The target is an EcoEI R protein C-terminal domain-containing protein from a Bacillota bacterium.

Target sequence: MIHLAREDVLRGLERFRSIAKQDFLASNLTGNPDFWAAQAAARREQYDRLIEAIQESGVSGAVEQAIEWYNELPPLHEEPEFGKPDARGKKQALEVFFKAVGIDRRTIRDARDQKAARM

Starting binder sequence: MSEKRRKELLELEKELIAIIKALKKRAEKLEKRGKDSSILIAVAVIAEKVISNENKLEQVRIELAQ

Here is the predicted structure of the unmutated complex.
């Protein structure tokens, strides 16, 4: 794991949350405002949960929690009209967080494969 | 949908495609510079902006298909 300053990660998460808030406020400009508002709200909530996890358990603890949350996500429908907007938003936020802390796809895939083997 | 609204959406679609392409190219350039915390955070900010614009592009395309 790459050495990261806690304060830098928190500042990044606050920035991600602000962008998601702007999307929530703009959602009424679409033909399906409830879906897009729910997706944006889920991104904001996930960033809040990550901020809380860092405050509670540090960056390392938050990364462990984020991997667990990511692996608990249900299968996602490819079309946005028929998908699950909150699960889509959570997935999007968690993937941004993994980029921010330097977690690559191989690390996430290995955790998923290990979980699948226990099932 | 009005003809004016359709024309606005087509122009917005074009703009969003260009914005997303530029953001992805910028992220690729930053990733080549290294993996210290400041670069990682900057790439993640760009990734959030890509997600924001891709979501808007999906909305535009769904409305255009109606």
């Amino acid at each position: 794991m790459i050495h990261l300053a806690r304060e830098d990660v928190l500042r990044g998460l606050e920035r991600f949350r602000s962008i998601a808030k702007q999307d929530f406020l703009a959602s009424n400009l679409t033909g399906n405002p409830d879906f897009w508002a729910a997706q944006a709200a889920a991104r904001r909530e996930q960033y809040d949960r990550l901020i809380e996890a860092i405050q509670e358990s540090g960056v390392s603890g938050a990364v462990e929690q984020a991997i667990e949350w990511y692996n608990e996500l249900p299968p996602l429908h490819e079309e946005p009209e028929f998908g699950k907007p909150d699960a889509r938003g959570k997935k999007q936020a968690l993937e941004v967080f993994f980029k921010a802390v330097g977690i690559d796809r191989r690390t996430i895939r290995d955790a998923r494969d290990q979980k699948a083997a226990r099932m | 949908m009005s003809e004016k609204r359709r024309k606005e959406l087509l122009e917005l679609e074009k703009e969003l495609i260009a914005i997303i392409k530029a953001l992805k190219k910028r992220a690729e350039k930053l990733e080549k510079r290294g993996k210290d915390s400041s670069i990682l955070i900057a790439v993640a900010v760009i990734a959030e902006k890509v997600i924001s614009n891709e979501n808007k592009l999906e909305q535009v395309r769904i409305e255009l298909a109606q």

All structures and binding effects described here are predicted by computation, and none has been measured.

What do L40Y and I41V, both in the second helix, do to the starting binder?

Prediction: The mutant ranks about level with the start, which remains the incumbent, or best design so far. Leu40 lies against the target's Ile2 and Gly102, whereas Tyr40 meets Ala100 and Gly102. Shortening the binder's Ile41 to valine trades target Ala100 for Asp8. This end of the interface seems to tolerate some rearrangement.

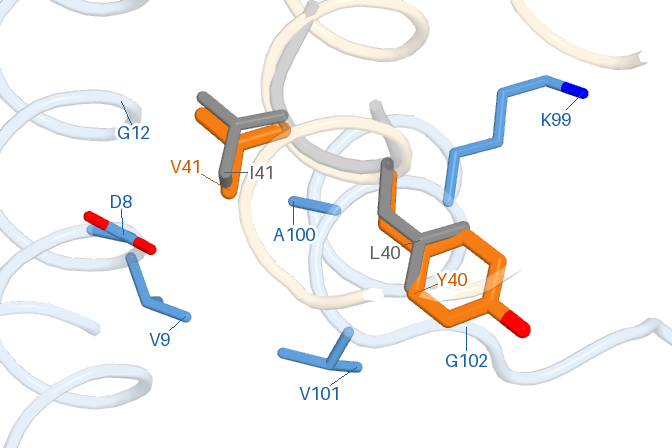
L40Y and I41V near target Asp8, Ala100 and Gly102, with old side chains in gray, new ones in orange and target residues in blue. Dashes in these pictures mark polar contacts in a single prediction; only those that persist from model to model count as bonds in the text.

How does the binder fare with E48W and I51H, midway along the same helix?

Prediction: It ranks far lower, and no reliable binding pose emerges. In the incumbent, Glu48 forms a salt bridge with target Arg43 and a hydrogen bond to Tyr47 while nestling against Phe16, Ile19 and Val96. Binder Ile51 rests on target Gln92. A bulky, neutral tryptophan cannot keep the salt bridge, a plausible cause, though the histidine may share the blame.

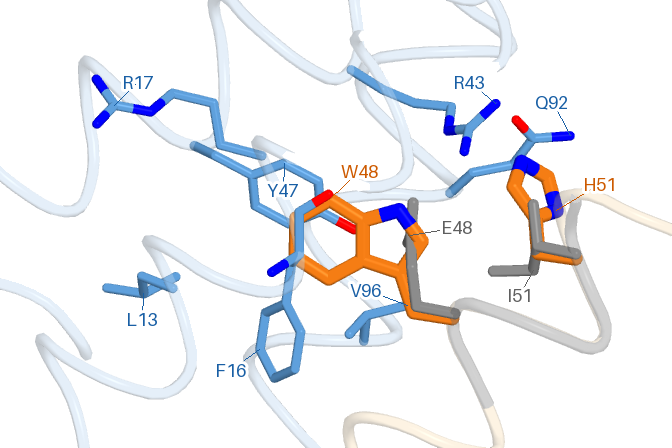
E48W and I51H laid onto the earlier design's pose, beside target Phe16, Arg43, Tyr47 and Gln92.

What happens with I41L alone?

Prediction: The mutant underperforms in silico and is set aside. Leucine keeps isoleucine's contact with target Ala100 and adds Asp8, while the binder's distant Ile62 loses target Glu81. These small shifts do not clearly explain the decline.

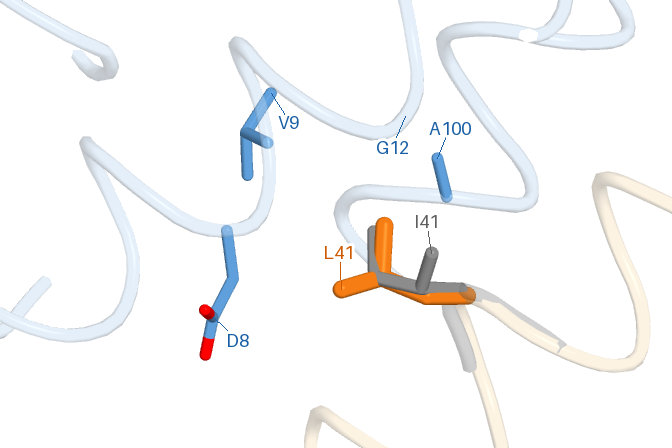
I41L with target Asp8, Val9, Gly12 and Ala100.

What follows when A44G and A47V replace two alanines of the second helix?

Prediction: The pair is predicted to destabilize the complex. The binder's Ala44 fits against target Phe16, Lys99 and Ala100, but glycine only grazes Phe16, Val96 and Ala100. Val47 retains alanine's contact with target Lys99, which also gains a salt bridge from binder Glu31 and packing from Val43. The missing methyl group at position 44 may outweigh those gains, and both new residues favor helices less than alanine does.

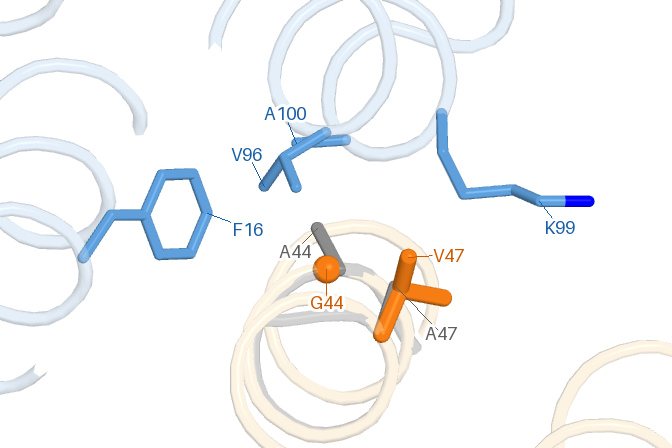
A44G and A47V beside target Phe16, Val96, Lys99 and Ala100.

Where does a mutant with V45Y and I51T, also in the second helix, stand?

Prediction: It ranks far higher and becomes the incumbent, so both substitutions carry forward. Val45 touches target Arg15 and Phe16, and the larger Tyr45 reaches Ile19 as well. Thr51 keeps isoleucine's contact with target Gln92 and adds Arg43, while binder Ile41 moves from target Ala100 to Asp8 and Val9. The aromatic ring plausibly covers more nonpolar surface, and threonine may suit its polar neighbors, but neither substitution can be credited alone.

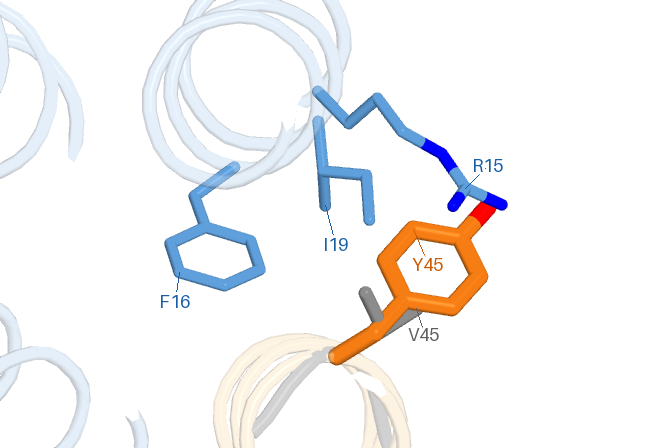
V45Y with target Arg15, Phe16 and Ile19.

What does A44G do by itself in this new incumbent?

Prediction: It is predicted to be harmful. Alanine's packing against target Phe16, Lys99 and Ala100 again gives way to glancing contact with Phe16, Val96 and Ala100. With position 47 unchanged, the loss can now be assigned to glycine, which probably leaves a small gap and makes the helix more flexible.

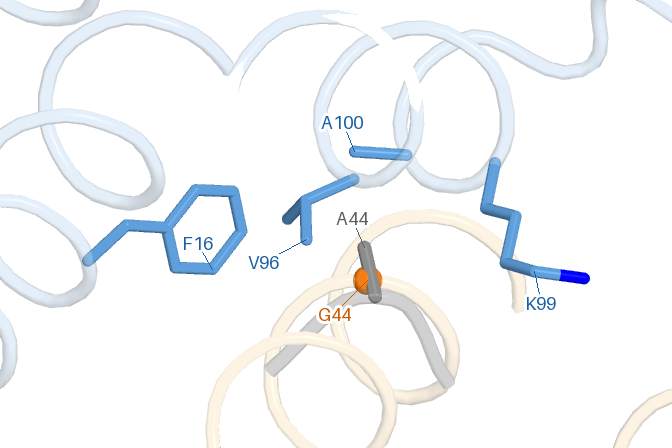
A44G among target Phe16, Val96, Lys99 and Ala100.

How does I41L fare now that the binder carries Tyr45 and Thr51?

Prediction: This time it is predicted to be harmless, though it offers no gain and is not kept. Ile41 touches target Asp8 and Val9, while leucine reaches only Asp8. The same substitution set the starting binder back, so its effect appears to depend on the surrounding sequence.

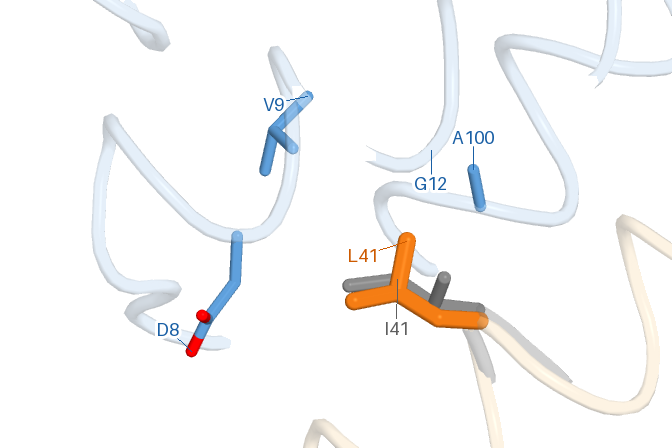
I41L alongside target Asp8, Val9, Gly12 and Ala100.

What comes of N55L and K56H, farther along the second helix?

Prediction: The mutant is far inferior by the score. Asn55 lies against target Trp36 and hydrogen-bonds to Gln39 and Gln92. Leucine touches Asp23, Ala26, Thr30 and Trp36 on the target, but its side chain cannot make those bonds. His56 has no lasting contact, whereas Lys56 meets target Trp36. The binder also shifts, and its Glu58 loses a salt bridge to target Arg88. Asparagine's directional bonds may hold the helix in register, although the two substitutions are not separated here.

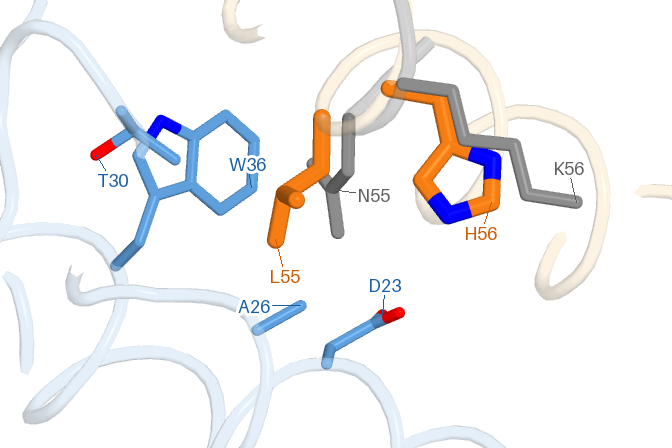
N55L and K56H, with the old binder laid onto the new pose, near target Asp23, Ala26, Thr30 and Trp36.

What is the effect of K56R on its own?

Prediction: The ranking hardly moves, and the incumbent stays. Arginine leans on target Trp36 just as lysine does. Both side chains are long and positively charged, which probably makes them interchangeable here.

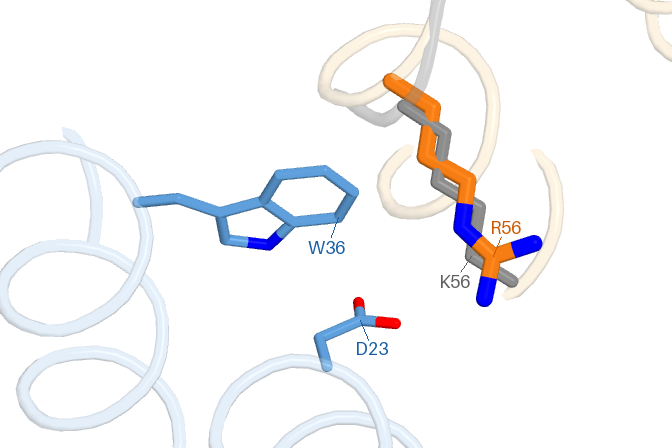
K56R next to target Asp23 and Trp36.

How does the second helix respond to two aromatic substitutions, A47F and T51W?

Prediction: They are predicted to destabilize the complex severely, and the binder can no longer be placed with confidence. The incumbent's Ala47 sits against target Lys99, and its Thr51 against Arg43 and Gln92. Large rings on successive helical turns may keep the two surfaces apart, though either one could be responsible.

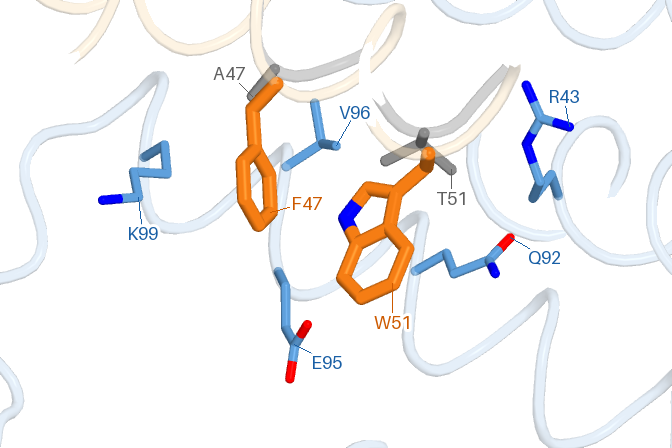
A47F and T51W with target Arg43, Gln92, Glu95, Val96 and Lys99.

What does Q59A do near the end of the second helix?

Prediction: It outperforms the incumbent in silico and is carried forward. Alanine preserves glutamine's contacts with target Thr30 and Trp36. Nearby, binder Lys56 leaves Trp36 for a salt bridge with target Asp23, and binder Glu58 settles against Trp36. Farther away, binder Glu48 loses target Val96. The smaller, helix-favoring residue may let its neighbors find better positions.

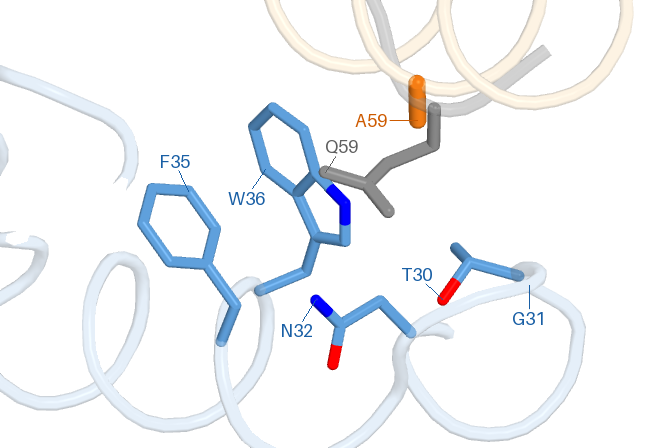
Q59A beside target Thr30, Gly31, Asn32, Phe35 and Trp36.

What happens when E48I is the only substitution?

Prediction: The mutant ranks far lower, with no dependable model of the bound state. Isoleucine could in principle replace glutamate's packing against target Phe16 and Ile19, but it can neither pair with Arg43 nor hydrogen-bond to Tyr47. This mutant isolates position 48 and suggests that its polar interactions anchor the interface.

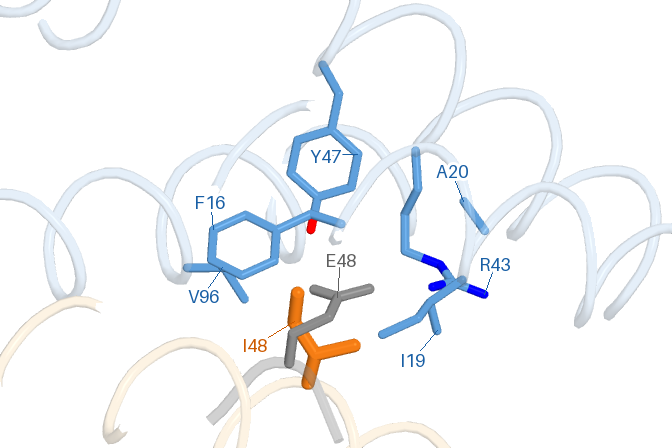
E48I amid target Phe16, Ile19, Arg43 and Tyr47.

What about K29E, a charge reversal in the binder's first helix?

Prediction: It is predicted to be harmless but no help, and is not retained. Neither lysine nor glutamate has a persistent partner on the target, which probably explains why the charge matters so little.

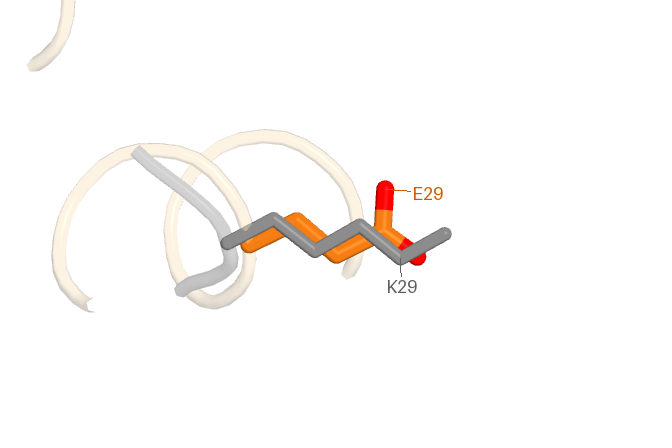
K29E on the binder, with no target residue near enough to be drawn.

How does E8M in the first helix combine with I41L in the second?

Prediction: The mutant performs much like the incumbent in silico, so neither substitution is adopted. Binder position 8 does not engage the target steadily as either glutamate or methionine. Leu41 again keeps target Asp8 and gives up Val9, at no apparent cost.

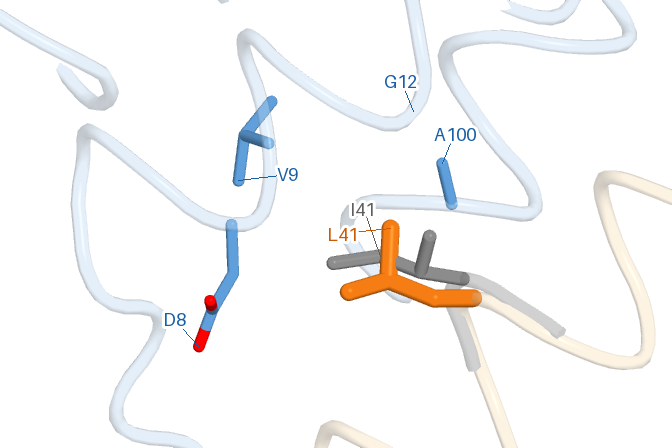
I41L near target Asp8, Val9, Gly12 and Ala100.

What results from shortening a side chain with T51A?

Prediction: The substitution is predicted to be very harmful. Both threonine and alanine touch target Gln92, and binder Glu48 even regains target Val96, so the contacts do not account for the drop. Threonine's hydroxyl or branched shape may provide a fit that alanine lacks.

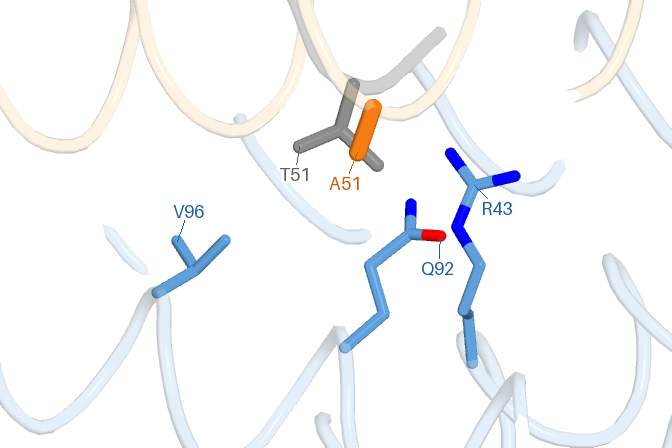
T51A with target Arg43, Gln92 and Val96.

Where do E48L and A59F together leave the binder?

Prediction: It underperforms badly in silico and finds no convincing position on the target. Like isoleucine, leucine cannot reproduce Glu48's bonds to target Arg43 and Tyr47. Phenylalanine might also crowd target Thr30 and Trp36, where binder Ala59 fits, but the E48I result suggests that losing glutamate could be enough.

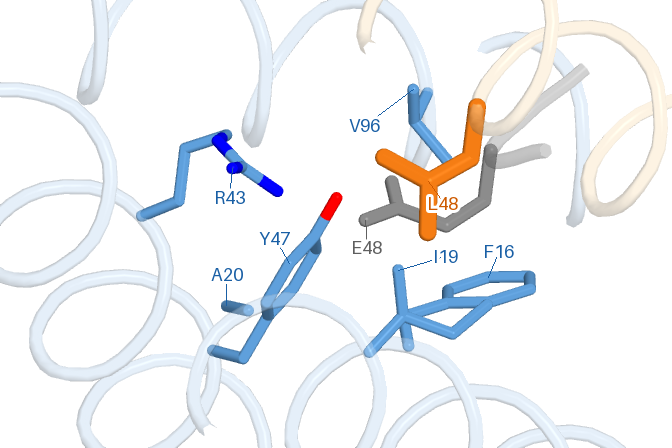
E48L among target Phe16, Ile19, Arg43 and Tyr47.

What is the outcome of pairing I41L with K56A?

Prediction: The mutant is about equal by the score, and the incumbent stands. Leu41 keeps target Asp8 but not Val9, while Ala56 gives up lysine's salt bridge to target Asp23 and finds no stable replacement. That bridge therefore looks dispensable, which cautions against treating it as the reason for the gain from Q59A.

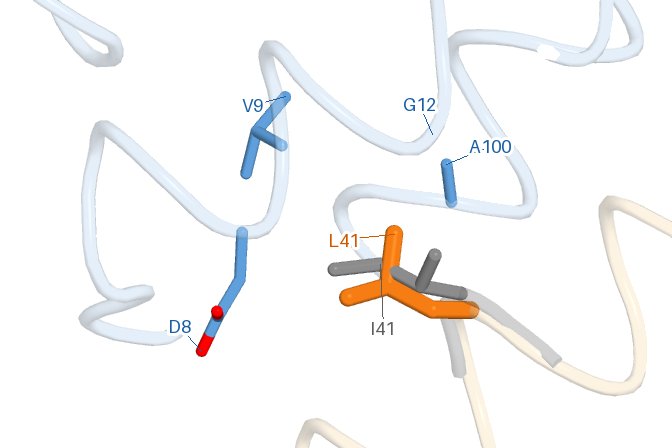
I41L beside target Asp8, Val9, Gly12 and Ala100.

The best design overall carries V45Y, I51T and Q59A, and it ranks far higher than the start.

Final binder sequence: MSEKRRKELLELEKELIAIIKALKKRAEKLEKRGKDSSILIAVAYIAEKVTSNENKLEAVRIELAQ

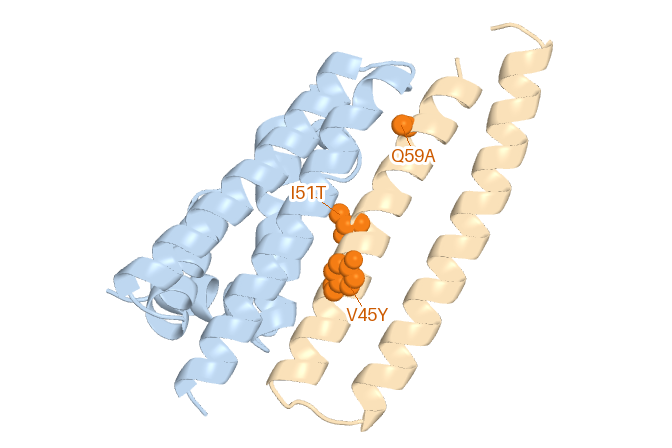
The whole final complex, with the target in pale blue, the binder in pale orange and side chains that differ from the start as orange spheres.

What, then, does this target want from a binder?

The predictions favor an interface carried by the binder's second helix, with polar anchors set among closely fitting side chains. The clearest anchor is Glu48, paired with target Arg43 and Tyr47, since every mutant that replaces it ranks far lower. Asn55, hydrogen-bonded to target Gln39 and Gln92, also looks worth keeping, though the evidence comes from a double substitution. The model further pairs binder Ser52 with target Asp23 and binder Glu58 with target Arg88, but no mutant varies either position.

Around these anchors, the preferred size depends on the site. The predictions favor the combination of an aromatic Tyr45, spread over target Arg15, Phe16 and Ile19, with a compact, polar Thr51 beside target Gln92. Alanine is favored at position 44, against target Phe16, Lys99 and Ala100, and at position 59, against Thr30 and Trp36. It is also the safest known choice at 47. Binder positions 8, 29, 40 and 56 appear more forgiving, as does 41 once Tyr45 and Thr51 are present.

The predictions argue against hydrophobic replacements for Glu48, glycine at 44, alanine at 51, large rings at 47 and 51 together, and leucine at 55 combined with histidine at 56.